# Editing an antibody against an IS200/IS605 family transposase

The starting design is an antibody Fv set against a mostly helical patch of an IS200/IS605 family transposase.

Target: MPHTYSNLLTHIVFSTKERRHLLTKEINSELYAYLGGLVKELNGKPVSINGVSDHVHMLIILPPTVNISDAMRFVKTNSSKWVSKRFGVPFAWQTGYGAFSVSRSQADTVAVYIERQEQQHQRFDFRNEFLLLLRKYEVEFDERFLWT

Starting design: VH: QVQLVQSGAEVKKPGSSVKVSCKASGGTLSNSFVSWVRQAPGQGLEWMGWIIPKYRVENYAQKFQGRVIITADESSNTAYMELNSLKSEDTAVYYCAKSKNFDEDDTFSIGDLYFLIWGQGTMVTVSS VL: DIVLTQTPLSLPVSLGDQASISCRSSQSLLDGDGDNELHWYLQKPGQSPKLLIYKASNRDSGVPDRFSGSGSGTDFTLKISRVEAEDLGVYFCSQDYGTKPITFGAGTKLELK

In silico complex, binder last:
Amino acid sequence: MPHTYSNLLTHIVFSTKERRHLLTKEINSELYAYLGGLVKELNGKPVSINGVSDHVHMLIILPPTVNISDAMRFVKTNSSKWVSKRFGVPFAWQTGYGAFSVSRSQADTVAVYIERQEQQHQRFDFRNEFLLLLRKYEVEFDERFLWT
Amino acid sequence: QVQLVQSGAEVKKPGSSVKVSCKASGGTLSNSFVSWVRQAPGQGLEWMGWIIPKYRVENYAQKFQGRVIITADESSNTAYMELNSLKSEDTAVYYCAKSKNFDEDDTFSIGDLYFLIWGQGTMVTVSS
Amino acid sequence: DIVLTQTPLSLPVSLGDQASISCRSSQSLLDGDGDNELHWYLQKPGQSPKLLIYKASNRDSGVPDRFSGSGSGTDFTLKISRVEAEDLGVYFCSQDYGTKPITFGAGTKLELK
């Protein structure tokens, strides 16, 4: 509908294949801008994108015409190809992602958290961070399948 | 205000297990780090691991990985530490300690690990 | 693991003396927020440890202002401006930097001459 009004703010988290530390500071210095560009190609808005060597956080707004699964397939496929080609390295994302709805009142808090990823991963590894998110947002999961 | 009360002293044989409890009053354990720290007689302090009870996220010192199990029961406001395959060098006072509680409105205010409140300690003696 | 080296291991004092205890870390404890993740605890005889100073220089609630912490990176100091009888016991530094195992210094026993 040309007159749909929405603000679908989503915190997205995804990791490198097997949580390997593949994302160097050199790669990450260009990667976040590239991911932001891919979100814009979907007519979305990148609010905050950051990460560390083994995973990425995005806070984005998607238009109501783009579902999360299609968006993430587009973003992960194109960014994986781009990293491999741009830096000449083997690279893959882990299958899957976390996606968590964010209220407007929490947006700044989540954006600050994403911007502070280096500090956050000085305290928690990604496994514990992701479990925290799943439990905080009451997402049902089977731990046996979480990392496969 | 917040008080941690631990279970009583135990005498154990080598190869057995011990489970120490740590019950909080005057506040909740749920949204804090709860750590276990031990002190052998006449020795310093040794961190064993922590749990965040609300999220059931845990971390163990490598030395104890595979022998220690840290759990919590939110309904009873109690944390537990179980140490298996006891040896004589496990003779120590075992402390629980908690961090300050996290901001309930902020998923990501989880940061302070330092030990704000300590239990009274539980002596565990392992004798052959 | 991050090693904390405390000096001295024993510190005999008279009441009213100034006391100074050093803690040296095997690596920097300064995090990305500018916080030093180094803390001080006092264990009085027969008691469990109690927090004195967190993040190098912040006194816990109810800790007298005769206690002060200072330092950054790898070198930290706890000072007591005027030792009182209630200050006697063993002082431990501790670090919780990043995801590394939490470690303690060996302790400094503050005792009467």
């Amino acid at each position: 509908m040309p007159h749909t009004y929405s603000n679908l703010l989503t915190h997205i988290v995804f990791s490198t294949k097997e949580r390997r530390h593949l994302l160097t500071k050199e790669i990450n210095s260009e990667l976040y801008a590239y991911l932001g560009g891919l979100v814009k190609e979907l007519n979305g808005k990148p609010v905050s994108i950051n990460g560390v060597s083994d995973h990425v956080h995005m806070l984005i707004i998607l238009p109501p015409t783009v579902n999360i699964s299609d968006a993430m397939r587009f973003v992960k496929t194109n960014s994986s190809k781009w990293v491999s080609k741009r830096f000449g390295v083997p690279f893959a994302w882990q299958t899957g992602y976390g996606a968590f709805s964010v209220s407007r009142s929490q947006a700044d808090t989540v954006a600050v958290y994403i911007e502070r990823q280096e500090q956050q991963h000085q305290r928690f590894d990604f496994r514990n961070e992701f479990l925290l998110l799943l439990r905080k947002y009451e997402v049902e999961f089977d731990e046996r399948f979480l990392w496969t | 205000q917040v008080q941690l009360v631990q279970s009583g002293a135990e005498v154990k044989k080598p190869g057995s297990s011990v489970k120490v409890s740590c019950k909080a009053s005057g506040g909740t354990l749920s949204n804090s780090f709860v750590s276990w720290v031990r002190q052998a007689p006449g020795q310093g302090l040794e961190w064993m691991g922590w749990i965040i009870p609300k999220y059931r996220v845990e971390n163990y010192a490598q030395k104890f990985q595979g022998r220690v199990i840290i759990t919590a029961d939110e309904s009873s406001n109690t944390a537990y530490m179980e140490l298996n395959s006891l040896k004589s060098e496990d003779t120590a006072v075992y402390y629980c300690a908690k961090s300050k509680n996290f901001d309930e409105d902020d998923t990501f205010s989880i940061g302070d690990l330092y030990f704000l409140i300590w239990g009274q300690g539980t002596m565990v003696t392992v004798s052959s | 693991d991050i090693v904390l080296t405390q000096t001295p291991l024993s510190l005999p004092v008279s009441l009213g003396d100034q006391a100074s205890i050093s803690c040296r870390s095997s690596q920097s404890l300064l995090d990305g927020d500018g916080d030093n993740e180094l803390h001080w605890y006092l264990q009085k005889p027969g008691q469990s440890p109690k927090l004195l100073i967190y993040k190098a220089s912040n006194r816990d609630s109810g800790v007298p202002d005769r206690f002060s912490g200072s330092g950054s990176g790898t070198d930290f100091t706890l000072k007591i401006s005027r030792v009182e009888a209630e200050d006697l016991g063993v002082y431990f530094c501790s670090q919780d930097y990043g995801t590394k195992p939490i470690t303690f210094g060996a302790g400094t026993k503050l005792e009467l001459k």

Numbering runs sequentially along each chain. VH covers target Phe124, Leu132 and neighboring hydrophobic residues, while acidic VL residues pair with target Arg116 and Arg123. All structures and binding outcomes here are computed, not measured. Each trial edits the best design so far, the incumbent.

## Trial 1

Q: VH Phe33 rests on target Phe124, and VH Tyr55 on target Leu132, Arg135 and Lys136. Quick check on VH p.Phe33Tyr/p.Tyr55Asp: predicted gain, loss, or wash?

A: A large loss, with no reliable pose. Removing Tyr55's ring may cost packing, but the edits cannot be separated.

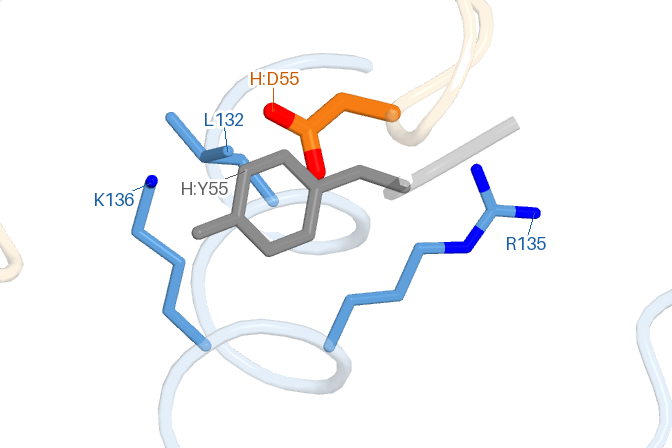
VH p.Tyr55Asp beside target Leu132, Arg135 and Lys136, with the old side chain gray, the new orange and the target blue. The close-ups each come from a single predicted structure, whose polar contacts are dashed; the description keeps to bonds found in a majority of the models.

## Trial 2

Q: VL Tyr97 grazes target Gln122. Is the VL p.Tyr97Asp variant predicted to bind more strongly?

A: No, much more weakly, and its placement is uncertain. So faint a contact cannot explain this; the ring may support its loop.

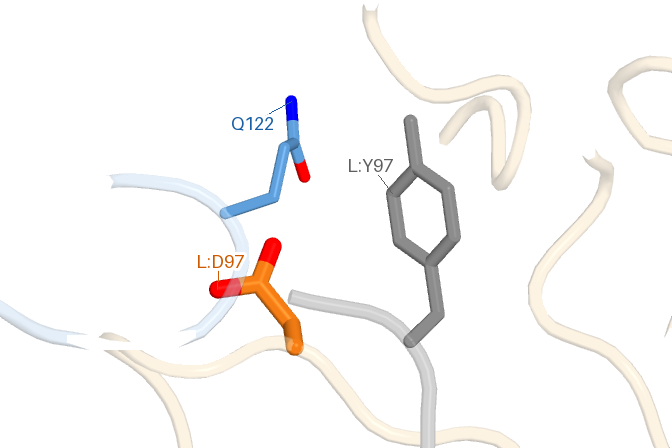
VL p.Tyr97Asp near target Gln122.

## Trial 3

Q: VL Gly98 shares a backbone hydrogen bond with target Gln122. Does VL p.Gly98Thr raise, lower, or preserve predicted binding?

A: It roughly preserves it, and the incumbent stays. VL residues 98 and 99 lose their bonds to Gln122, perhaps offset by new ones to target Arg123 and Asn128.

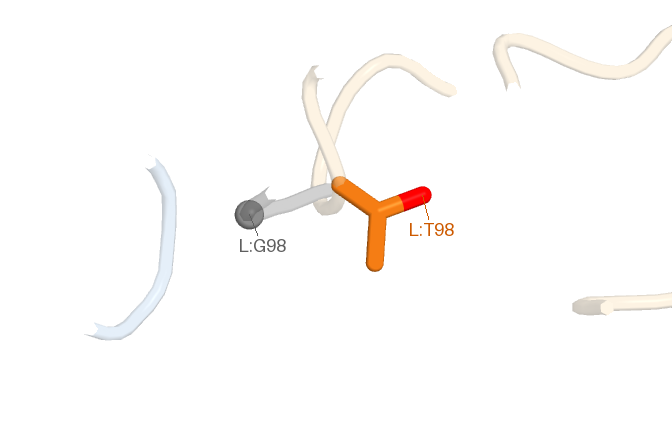
VL p.Gly98Thr, with the old binder overlaid on the new pose.

## Trial 4

Q: VL Thr99 bonds to target Gln122's backbone and touches Arg123 and Phe124. Is VL p.Thr99Asp predicted to be better, worse, or the same?

A: Worse, with no dependable pose. A carboxylate may sit poorly against target Phe124.

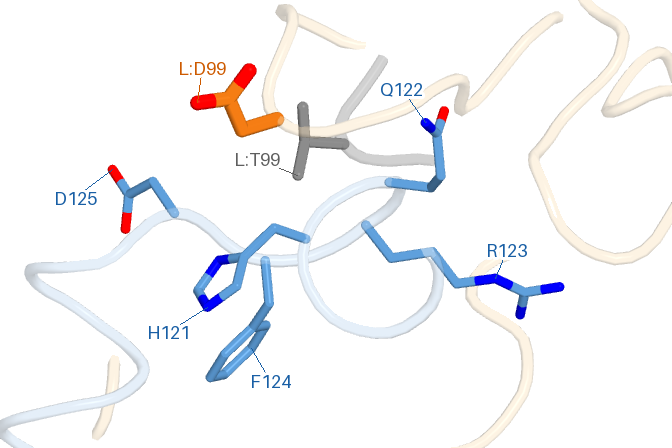
VL p.Thr99Asp near target Gln122, Arg123 and Phe124.

## Trial 5

Q: VH Thr107 leans on target Lys136. Say whether VH p.Thr107Phe raises predicted binding.

A: It does, and becomes the incumbent. Phe107 packs against target Lys136 and Tyr137 and adds a backbone hydrogen bond to Lys136, while VH Phe108 reaches target Thr109. The ring probably covers more nonpolar surface.

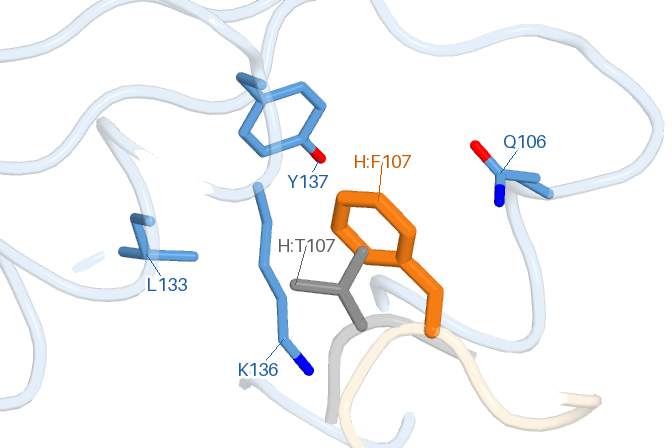
VH p.Thr107Phe beside target Leu133, Lys136 and Tyr137.

## Trial 6

Q: VH Tyr55 lies against target Leu132, Arg135 and Lys136, and VH Asn59 brushes target Asn128. Is VH p.Tyr55Gln/p.Asn59His a predicted gain, loss, or wash?

A: A large loss, without a credible pose. Losing the ring at 55 is again a suspect, though His59 could be responsible.

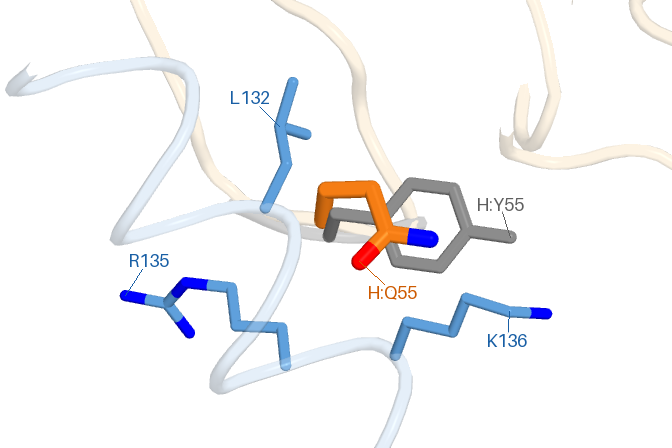
VH p.Tyr55Gln beside target Leu132, Arg135 and Lys136.

## Trial 7

Q: VH Ser109 only skims target Lys136. Is VH p.Ser109Gly expected to bind more strongly?

A: No, it appears comparable, so serine stays. Glycine skims Lys136 too, suggesting the hydroxyl adds little, although VL loses links to target Gln122 and Arg123.

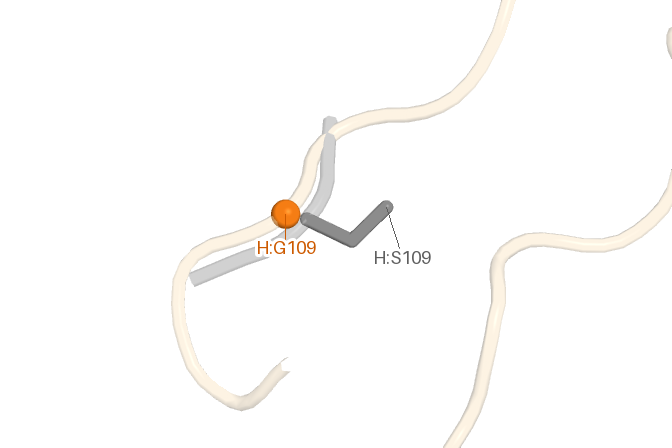
Close-up of VH p.Ser109Gly.

## Trial 8

Q: VH Phe107 contacts target Lys136 and Tyr137. Indicate whether VH p.Phe107Ile raises, lowers, or preserves predicted binding.

A: It lowers it. Isoleucine keeps both contacts, but VH Phe108 leaves target Thr109. A flat ring seems to fit better than branched threonine or isoleucine.

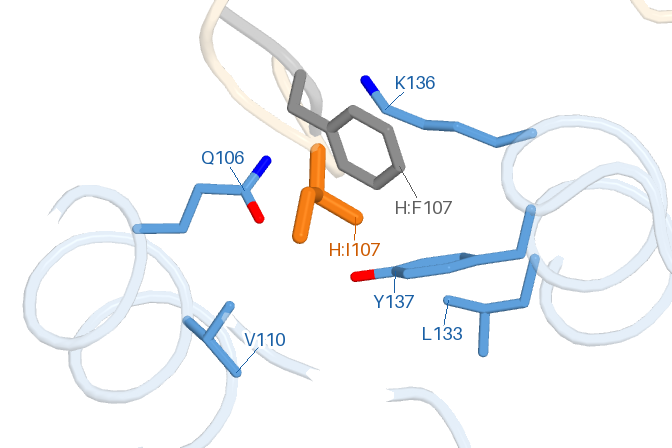
VH p.Phe107Ile beside target Leu133, Lys136 and Tyr137.

## Trial 9

Q: VH Trp50 meets target Phe124, and VH Leu113 grazes target Arg123. Is VH p.Trp50Leu/p.Leu113Tyr predicted to be better, worse, or the same as the incumbent?

A: Far worse, and no trustworthy pose emerges. Shrinking one side chain could leave a gap, and enlarging the other could cause crowding.

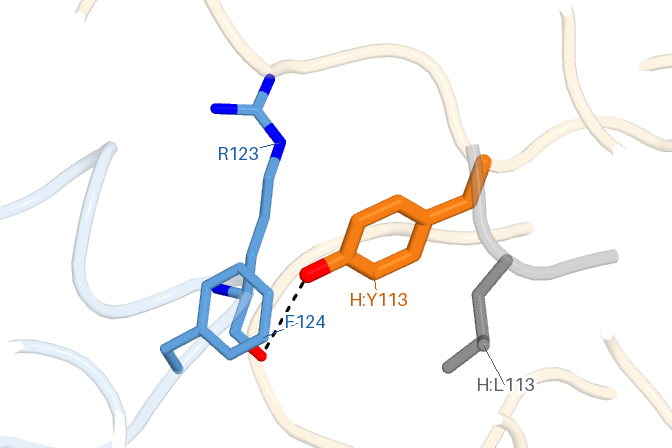
VH p.Leu113Tyr near target Arg123 and Phe124.

## Trial 10

Q: VL Tyr97 brushes target Gln122; VL Thr99 bonds to Gln122's backbone and touches target Arg123, Phe124 and Asp125. Does VL p.Tyr97Phe/p.Thr99Tyr raise predicted binding?

A: It does, and both edits join the incumbent. Phe97 packs against Gln122 and Arg123, adding a backbone hydrogen bond to Arg123. Tyr99 covers Arg123 and Phe124, while VH Phe33 and Trp50 leave Phe124. Rings suit arginine's flat face, which may explain the pair's gain.

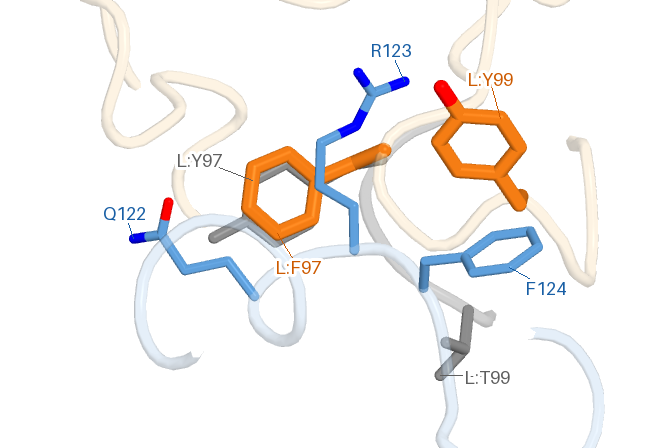
VL p.Tyr97Phe/p.Thr99Tyr by target Gln122, Arg123 and Phe124, with the old binder overlaid on the new pose.

## Trial 11

Q: VL Phe97 sits against target Gln122 and Arg123. Quick check on VL p.Phe97Gln: predicted gain, loss, or wash?

A: A large loss. Glutamine lets go of Arg123 and only grazes Gln122. Together with the earlier aspartate, this suggests position 97 needs a ring.

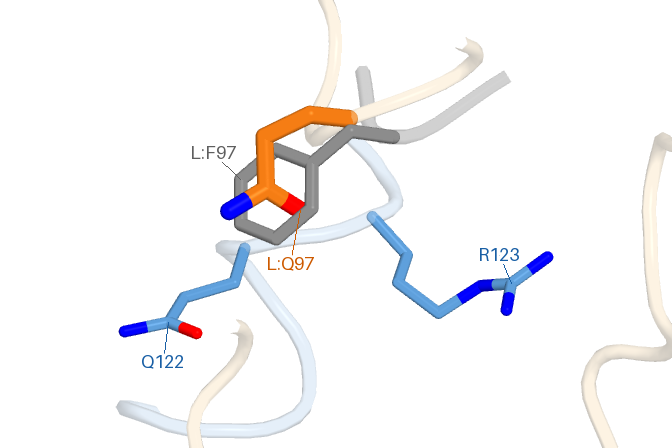
VL p.Phe97Gln near target Gln122 and Arg123.

## Trial 12

Q: VL Tyr99 covers target Arg123 and Phe124. Is VL p.Tyr99Asn predicted to bind more strongly?

A: No, more weakly. Asparagine restores the backbone bond to target Gln122 and touches Phe124 and Asp125, but leaves Arg123. Tyrosine's broad packing seems worth more than that bond.

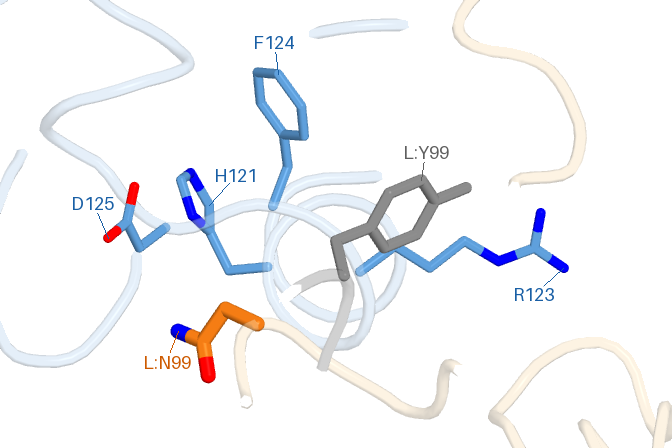
VL p.Tyr99Asn by target Arg123, Phe124 and Asp125, with the old binder overlaid on the new pose.

## Trial 13

Q: VL Asp96 forms a salt bridge with target Arg123, which VL Tyr99 covers along with Phe124. Does VL p.Asp96Phe/p.Tyr99Glu raise, lower, or preserve predicted binding?

A: It lowers it. Phe96 finds no stable contact, and Glu99 lies against the similarly charged target Asp125. Either repulsion or the lost hold on Arg123 could be the cause.

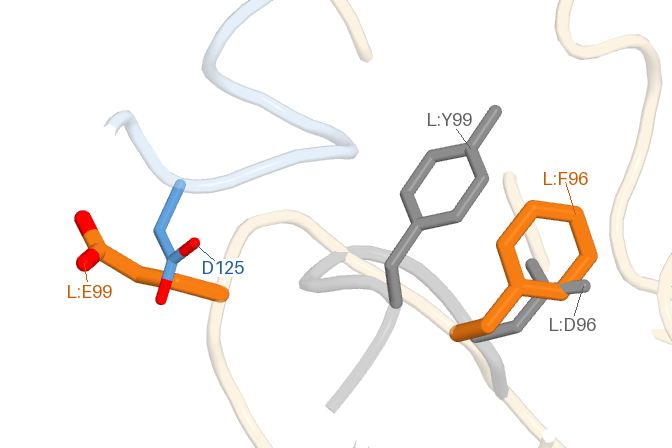
VL p.Asp96Phe/p.Tyr99Glu by target Asp125, with the old binder overlaid on the new pose.

## Trial 14

Q: VH Ile110 and VL Tyr99 both touch target Phe124, and Tyr99 also meets Arg123. Is VH p.Ile110Leu/VL p.Tyr99Met predicted to be better, worse, or the same?

A: Far worse. Both replacements keep those partners, though contacts elsewhere with target Arg123, Leu132 and Lys136 disappear. The contacts do not fully explain so large a drop.

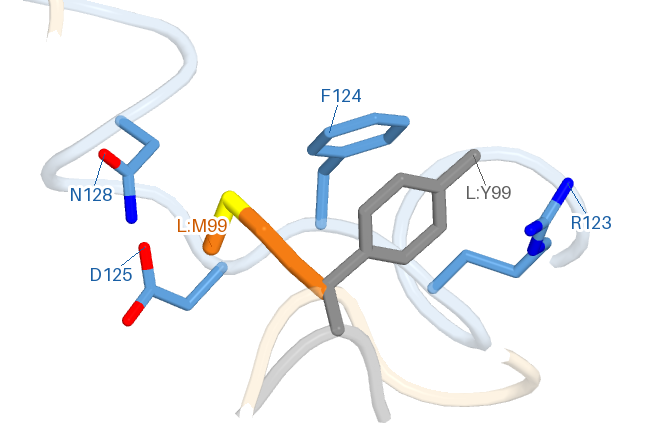
VL p.Tyr99Met near target Arg123, Phe124 and Asp125.

## What this target wants

The best design comes from trial 10 and carries VH p.Thr107Phe and VL p.Tyr97Phe/p.Thr99Tyr. It is predicted to bind far better than the start, with a confidently modelled interface.

Final design: VH: QVQLVQSGAEVKKPGSSVKVSCKASGGTLSNSFVSWVRQAPGQGLEWMGWIIPKYRVENYAQKFQGRVIITADESSNTAYMELNSLKSEDTAVYYCAKSKNFDEDDFFSIGDLYFLIWGQGTMVTVSS VL: DIVLTQTPLSLPVSLGDQASISCRSSQSLLDGDGDNELHWYLQKPGQSPKLLIYKASNRDSGVPDRFSGSGSGTDFTLKISRVEAEDLGVYFCSQDFGYKPITFGAGTKLELK

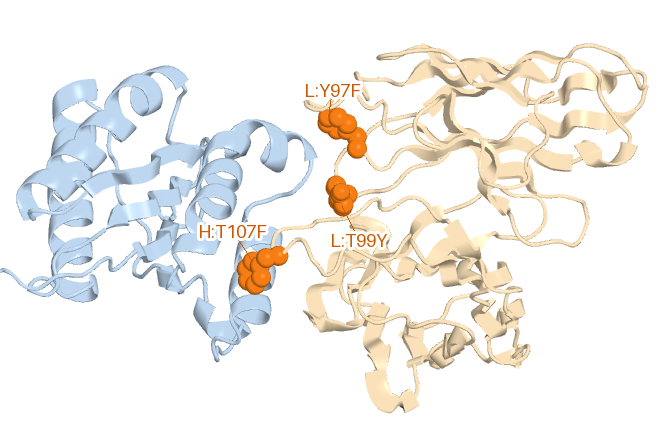
The final complex, target pale blue and binder pale orange, with changed side chains as orange spheres.

The predictions favor aromatic rings at VH 107, against target Lys136 and Tyr137, and at VL 97 and 99, along target Gln122, Arg123 and Phe124. Acidic VL Asp31, Glu37 and Asp96 pair with target Arg123, and VL Asp33 with target Arg116. VH Tyr55, Phe108 and Ile110 cover target Leu132, Leu133 and Phe124, respectively, though none of these retained residues is tested alone.

The predictions disfavor aspartate or glutamine at VL 97, small polar or acidic residues at VL 99, and branched side chains at VH 107. Paired edits also counsel caution about removing the rings of VH Trp50 and Tyr55.